# Fitting a minibinder to a histidine triad protein

How do you grip a surface that is both oily and charged? This site on a histidine triad (HIT) protein sets alanine, leucine, valine and tryptophan among arginines, so a binder has to cover nonpolar groups while accommodating positive charges that prefer water.

Target sequence: MMSAGSRAPYKGPAVRRQSRPGVSPGRPLRIMVPLDDRLAADSHWVVDWPLCQVRLMDDARFFWLVLVPDRAGAVEPFDLAPEDQAILWQEALAAAAALKAATRAAKINVGLLGNIVSQLHVHVVARRGEDVAWPGPVWGAGVPERLDPAALRRRLAEARAFLALTSRPEMPR

Starting minibinder, 66 residues in three helices: DDEKEEIKKEMEEIKKKIEKSDDPDELFELFKAFYKLFKKVDEDDNDELFDMFEEFFEIYLEKRNR

Computed backbone of the complex, before any changes:
Amino acid sequence: MMSAGSRAPYKGPAVRRQSRPGVSPGRPLRIMVPLDDRLAADSHWVVDWPLCQVRLMDDARFFWLVLVPDRAGAVEPFDLAPEDQAILWQEALAAAAALKAATRAAKINVGLLGNIVSQLHVHVVARRGEDVAWPGPVWGAGVPERLDPAALRRRLAEARAFLALTSRPEMPR
Amino acid sequence: DDEKEEIKKEMEEIKKKIEKSDDPDELFELFKAFYKLFKKVDEDDNDELFDMFEEFFEIYLEKRNR
């Protein structure tokens, strides 16, 4: 059904659950903000949340998530509508808590940078006292070590599971 | 061993239930039950289990997005 990869700017309303041409009845066409090429090259899709696409950074040194709001043109968090700013923070905290529980990390670092990739994305990184950058930040630290295919598969499954259990379907009352 | 084979069989039964369900509450509980079993199995069997997990995850997401 899905016309994957259509990346429209926010010149009109984004329709997450509605669709039009080439779509079978009953399912909306998802419109996704284009992902910066560097984010796409350096990370892997984990799951789509209500506001953010959640991705896993390809770096064996750290269990490192990035949340990319599905909002065209967003560079700074204050570019988002106020309600989306709140949702972004809620999703970042939910991802951080789930990551900490799943990895038993000593800390979670949460950060917004964007000096290289300006598309708005929030880093959520599990930290351990023995990790190679401790106690410094991971950004700019050393050289990324790509995950081998088996390790990547395991980490993606873990991330998908703990994030799916965090973002339950909305339940009627 | 025999316990792990029983767990894998139970995971297959849960996958079949998710195929038949359209109830969001049931789908969530089935996924939670599946993941709980997934975590119990020895890492030496992980490739086969990761294939099963990925298939289940795709079914779950497809059903959830309806």

All structures and binding outcomes here are computed, and none has been measured. Each step mutates the best design so far and is compared with it.

## Helices 2 and 3 and the target's helix

Problem: What does F28M/E54M/L61F do to the starting binder?

Solution: It ranks far worse and is dropped. Originally, F28 in helix 2 rests on target L165 and R168, while in helix 3, E54 forms a salt bridge with target R153 and L61 grazes target W45 and V47. The variant cannot be placed reliably, and no single mutation can be blamed.

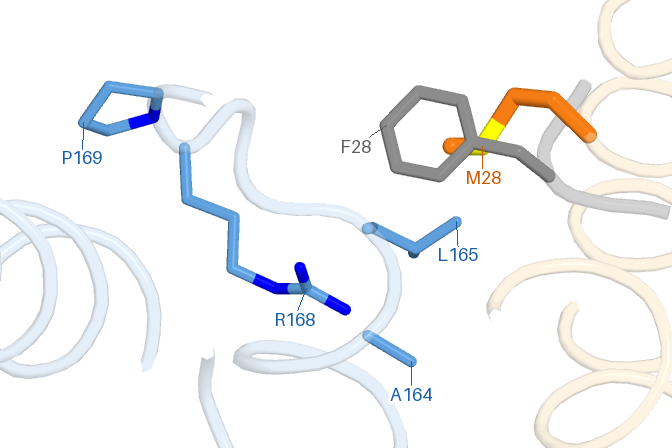
F28M near target A164, L165, R168 and P169, with the old side chain gray, the new one orange and target residues blue. Throughout, dashed lines are the polar contacts of just the one model drawn; the description keeps to bonds found in a majority of the models.

Problem: How does Y60M, in helix 3, fare?

Solution: Predicted affinity falls sharply, so tyrosine stays. Binder Y60 only brushes target P169, yet methionine leaves no dependable binding pose. That light contact does not explain the loss, though the rigid ring may support the binder's own packing.

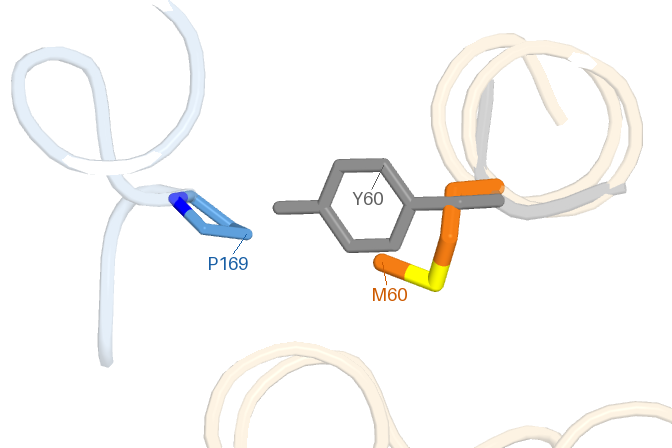
Y60M beside target P169, with the variant laid onto the earlier pose.

Problem: What if F31R/Y60K swaps two rings for positive charges?

Solution: The pair comes out far behind in the prediction and is discarded. F31 in helix 2 had covered target A161, A164 and L165, with binder Y60 skimming target P169. Now the placement is uncertain. Arginine probably suits that nonpolar patch poorly, but losing Y60 was already costly alone.

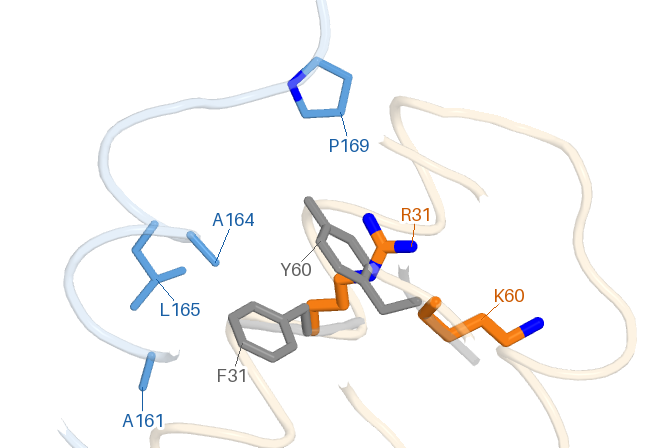
F31R/Y60K laid onto the earlier pose, with target A161, A164, L165 and P169.

## Along helix 3

Problem: What happens with E54F?

Solution: The design ranks worse, and glutamate remains. Phenylalanine cannot reproduce the salt bridge from binder E54 to target R153, and no convincing pose emerges. A bulky, uncharged ring seems a poor match for this charged spot.

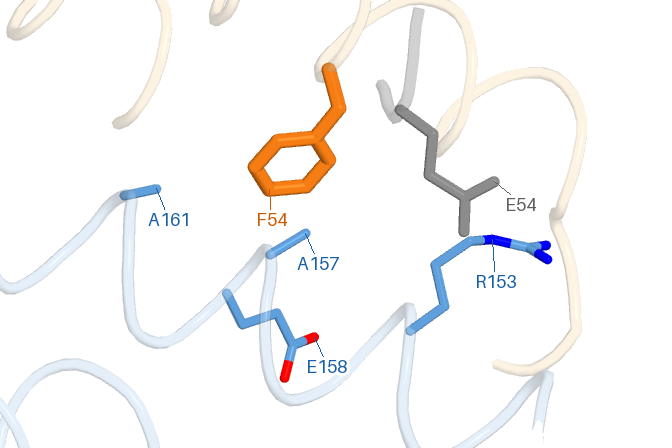
E54F with target R153, A157, E158 and A161.

Problem: How does the binder respond to E62P?

Solution: Predicted affinity falls steeply, and the starting design stands. Binder E62 had a backbone hydrogen bond with target R27, whereas the variant has no trustworthy pose. Proline lacks the amide hydrogen a helix relies on, so it may distort helix 3.

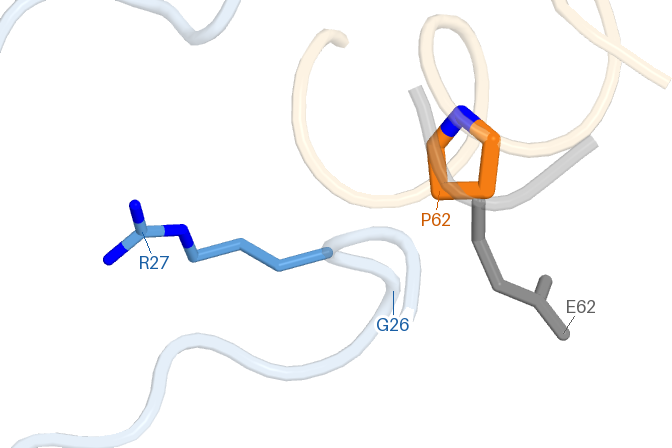
E62P beside target G26 and R27.

Problem: What comes of trading an acid for leucine with E58L?

Solution: It ranks better and becomes the best design so far. Binder E58 had no lasting target contact, but L58 nestles against target P25, P28 and W45. Those rings offer nonpolar surface, and covering it plausibly explains the gain. The binder also shifts, and its R64 gives up a hydrogen bond to the backbone of target S167 and packing on target P169.

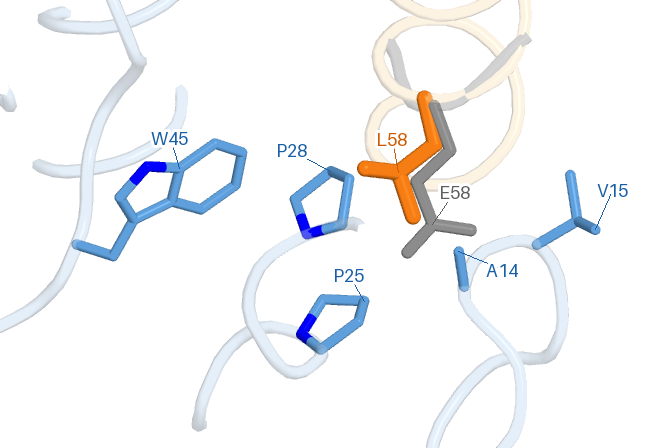
E58L with target A14, V15, P25, P28 and W45, the old binder laid onto the new pose.

## Helix 2 and the surrounding positions

Problem: With L58 in place, what does F28L/K32E do?

Solution: Predicted affinity rises, and both mutations carry forward. In a shifted pose, binder L28 keeps the contact with target L165 but not R168, while binder E32 leans on target L165 as the lysine did. A more negative binder may suit this arginine-rich target, though neither mutation is tested alone.

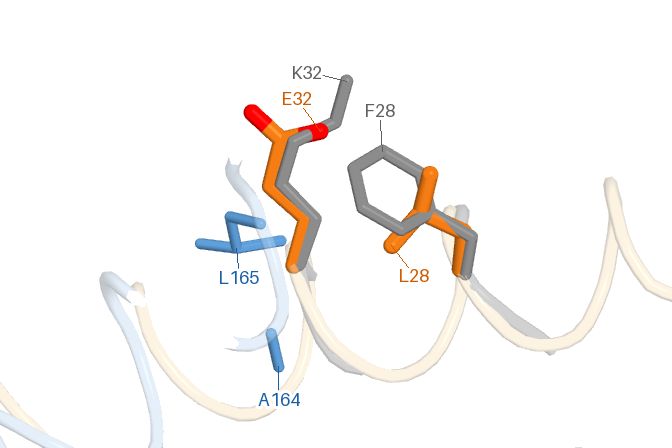
F28L/K32E with target A164 and L165, the old binder laid onto the new pose.

Problem: Where does M11L/I59L, in helices 1 and 3, land?

Solution: Far behind in the prediction, so it is set aside. Neither position touches the target steadily, before or after. As the pose moves, target R154 loses a salt bridge with binder D44 and gains a backbone hydrogen bond with binder E43. Altered packing within the binder could be responsible.

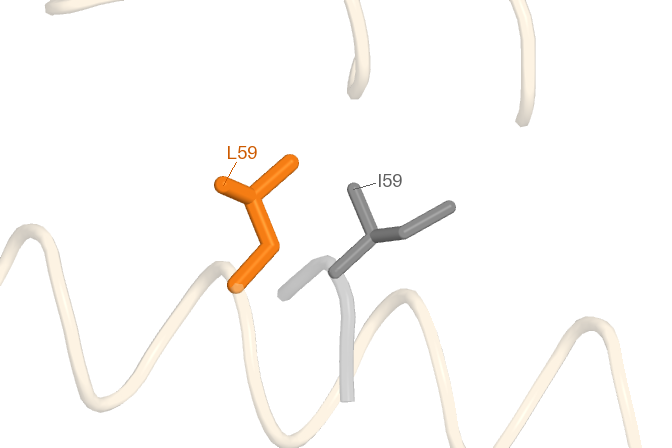
I59L, with no target residue close enough to draw.

Problem: What is the effect of I7T/L37V/E54D, one mutation per helix?

Solution: The combination ranks worse and is not kept. Binder D54 retains the salt bridge to target R153 and adds one to R160, and the shifted pose brings binder Y35 against target E158. These gains do not explain the decline. Binder positions 7 and 37 have no steady target contact in either form, but shrinking them may weaken the helical bundle.

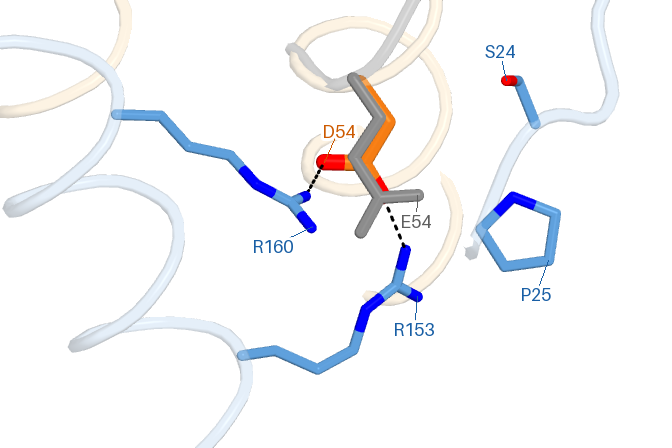
E54D with target S24, P25, R153 and R160, the old binder laid onto the new pose.

Problem: How about P24K/L28T/D42A, in helix 2 and the following loop?

Solution: This step comes out ahead in the prediction, and all three mutations stay. Binder T28 only grazes target L165, where leucine had packed, and A42 loses the aspartate's faint touch on target R154. Binder position 24 makes no steady contact either way. The pose shifts, breaking the salt bridge from binder E54 to target R153. The contacts offer no explanation for the improvement.

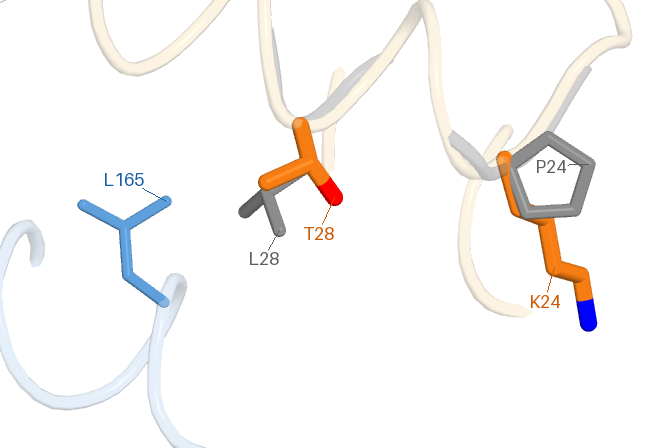
L28T and P24K with target L165, the old binder laid onto the new pose.

## Across the target's strand and helix

Problem: What does I59L/L61I/E62K change in helix 3?

Solution: The design ranks about the same, so the best design so far is retained. Binder L61 by now lies against target W45 and V47, while I61, in a shifted pose, reaches only V47. Binder K62 loses glutamate's slight contact with target R27, and position 59 still has no steady partner. Together these changes seem tolerable, hinting that M11L was the costlier half of M11L/I59L.

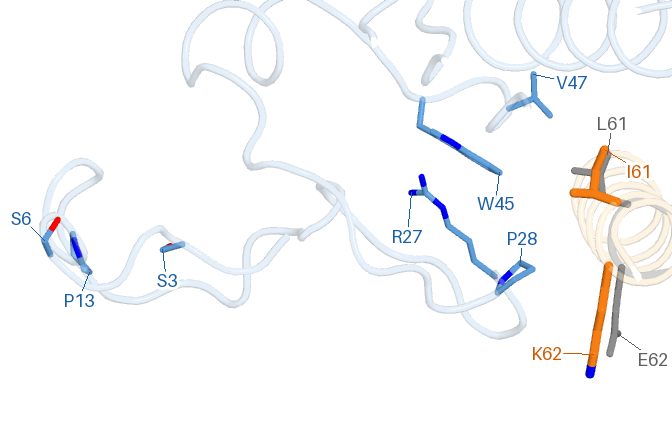
L61I/E62K with target S3, S6, P13, R27, P28, W45 and V47.

Problem: What follows from F31Y/Y35L in helix 2?

Solution: Predicted affinity falls a long way, and the pair is rejected. Binder Y31 still covers target A164 and L165, but trades packing on A161 for a hydrogen bond to the backbone of target R160. Binder L35 meets target A161 as tyrosine did.

The pose adjusts, bringing binder F53 onto target R160, and binder R64 replaces Y60 in bonding to the backbone of target A164. Either the added hydroxyl or the smaller side chain at 35 might spoil the fit against the target's helix.

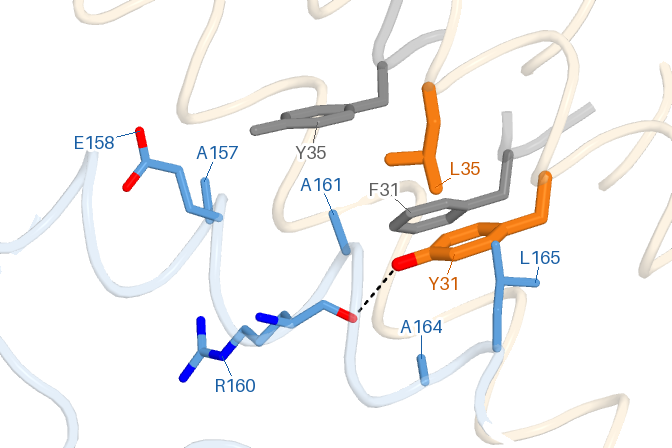
F31Y/Y35L with target A157, E158, R160, A161, A164 and L165.

Problem: How does a different ring, Y60H, perform?

Solution: It ranks far worse, and tyrosine is kept. At this stage binder Y60 packs against target A164 and hydrogen bonds to its backbone. Histidine hardly reaches that residue in the shifted pose. Alongside the methionine and lysine variants, this suggests that tyrosine's size and shape matter, perhaps as well as its hydroxyl.

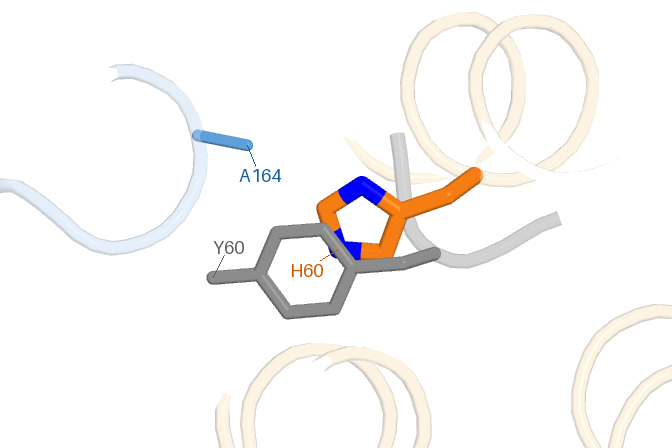
Y60H beside target A164.

Problem: What does D51L/F53N/E54M do to helix 3?

Solution: The variant comes out far behind in the prediction and goes no further. Binder D51 had paired with target R153, F53 had covered target A157, and E54 had brushed target R160. No reliable pose remains. Removing two acids beside arginines and making a nonpolar contact polar could both contribute.

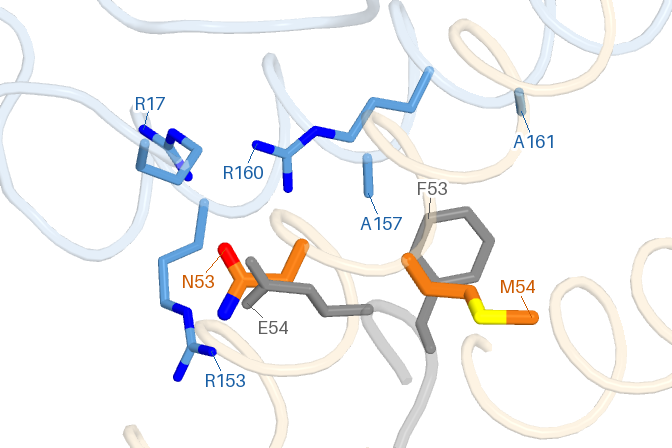
F53N/E54M laid onto the earlier pose, with target R17, R153, A157, R160 and A161.

Problem: And F53P/L58Y, in the same helix?

Solution: Predicted affinity falls heavily, so neither is adopted. Binder F53 had sat on target A157 and L58 on target W45, but the variant's position is unresolved. Proline may disrupt the helix, or tyrosine may be too bulky for leucine's place.

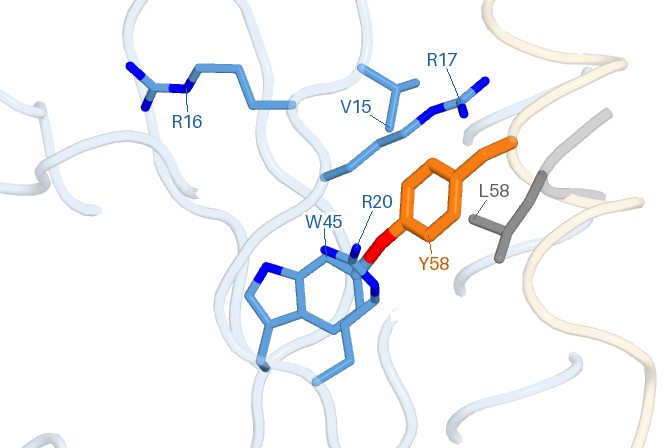
L58Y with target V15, R16, R17, R20 and W45.

## Outlying positions and the arginine patch

Problem: Does E12A, in helix 1, alter the prediction?

Solution: Predicted affinity holds roughly level, and the mutation is left out. Although the pose shifts, neither side chain makes steady contact with the target, which is consistent with the lack of effect.

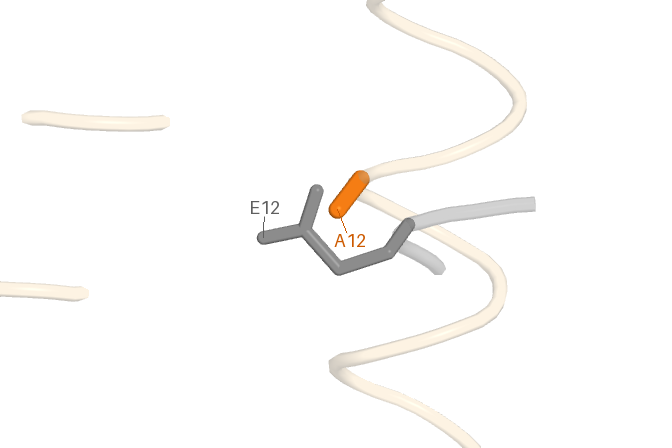
E12A, with no target residue near enough to draw.

Problem: What results from L27Q/D45G/E54D?

Solution: It ranks better, and all three are kept. Where binder E54 only skimmed target R160, D54 forms salt bridges with target R153 and R160 and a hydrogen bond with target S24. The shifted pose also seats binder F53 on target R160 and A161, and binder L58 on target P25. Binder positions 27, in helix 2, and 45, in a loop, have no steady target contact before or after.

The shorter acid appears to fit between the arginines. Still, E54D also belonged to a combination that ranked worse, so it cannot take sole credit.

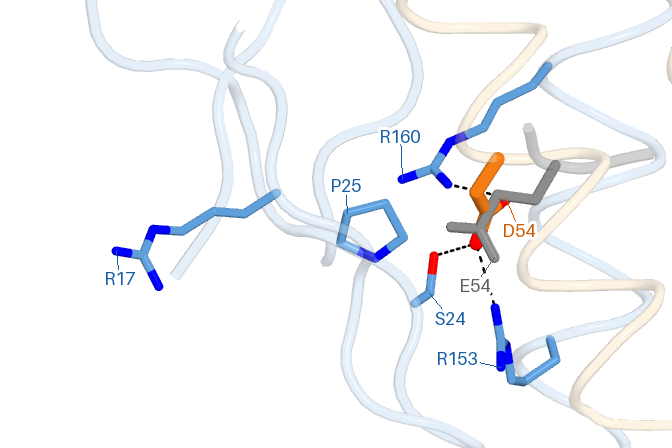
E54D with target R17, S24, P25, R153 and R160.

## The whole interface

That last step gives the best design overall, which ranks far better than the start and has a confidently predicted interface. It carries P24K/L27Q/F28T/K32E/D42A/D45G/E54D/E58L.

Final sequence: DDEKEEIKKEMEEIKKKIEKSDDKDEQTELFEAFYKLFKKVAEDGNDELFDMFDEFFLIYLEKRNR

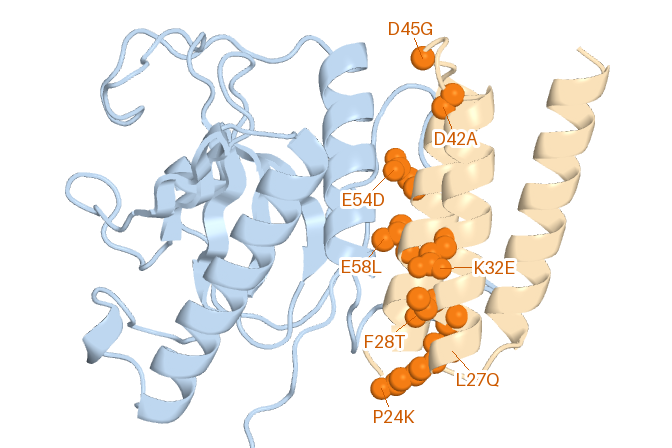
The final complex, with the target pale blue, the binder pale orange and side chains that differ from the start as orange spheres.

The predictions favor a broad nonpolar face on helices 2 and 3. Binder F31, Y35, F38, F50 and F53 spread their rings over the target's helix around A157, A161, A164 and L165. Binder F57 and L61 cover target W45 and V47. Leucine at binder position 58, the only improvement isolated by a single mutation, extends that face to target P25 and P28. Binder position 60 favors tyrosine, which reaches the backbone of target A164.

Beside this face, the best design places acids at binder positions 51 and 54 against target R153, with D54 also reaching target R160 and S24. Binder position 28 needs no large ring. The predictions argue against replacing Y60, putting proline in helix 3 or placing a bulky nonpolar residue at 54. Less directly, they caution against making F31 or F53 polar, and against assuming that nonpolar binder residues away from the target are free to change.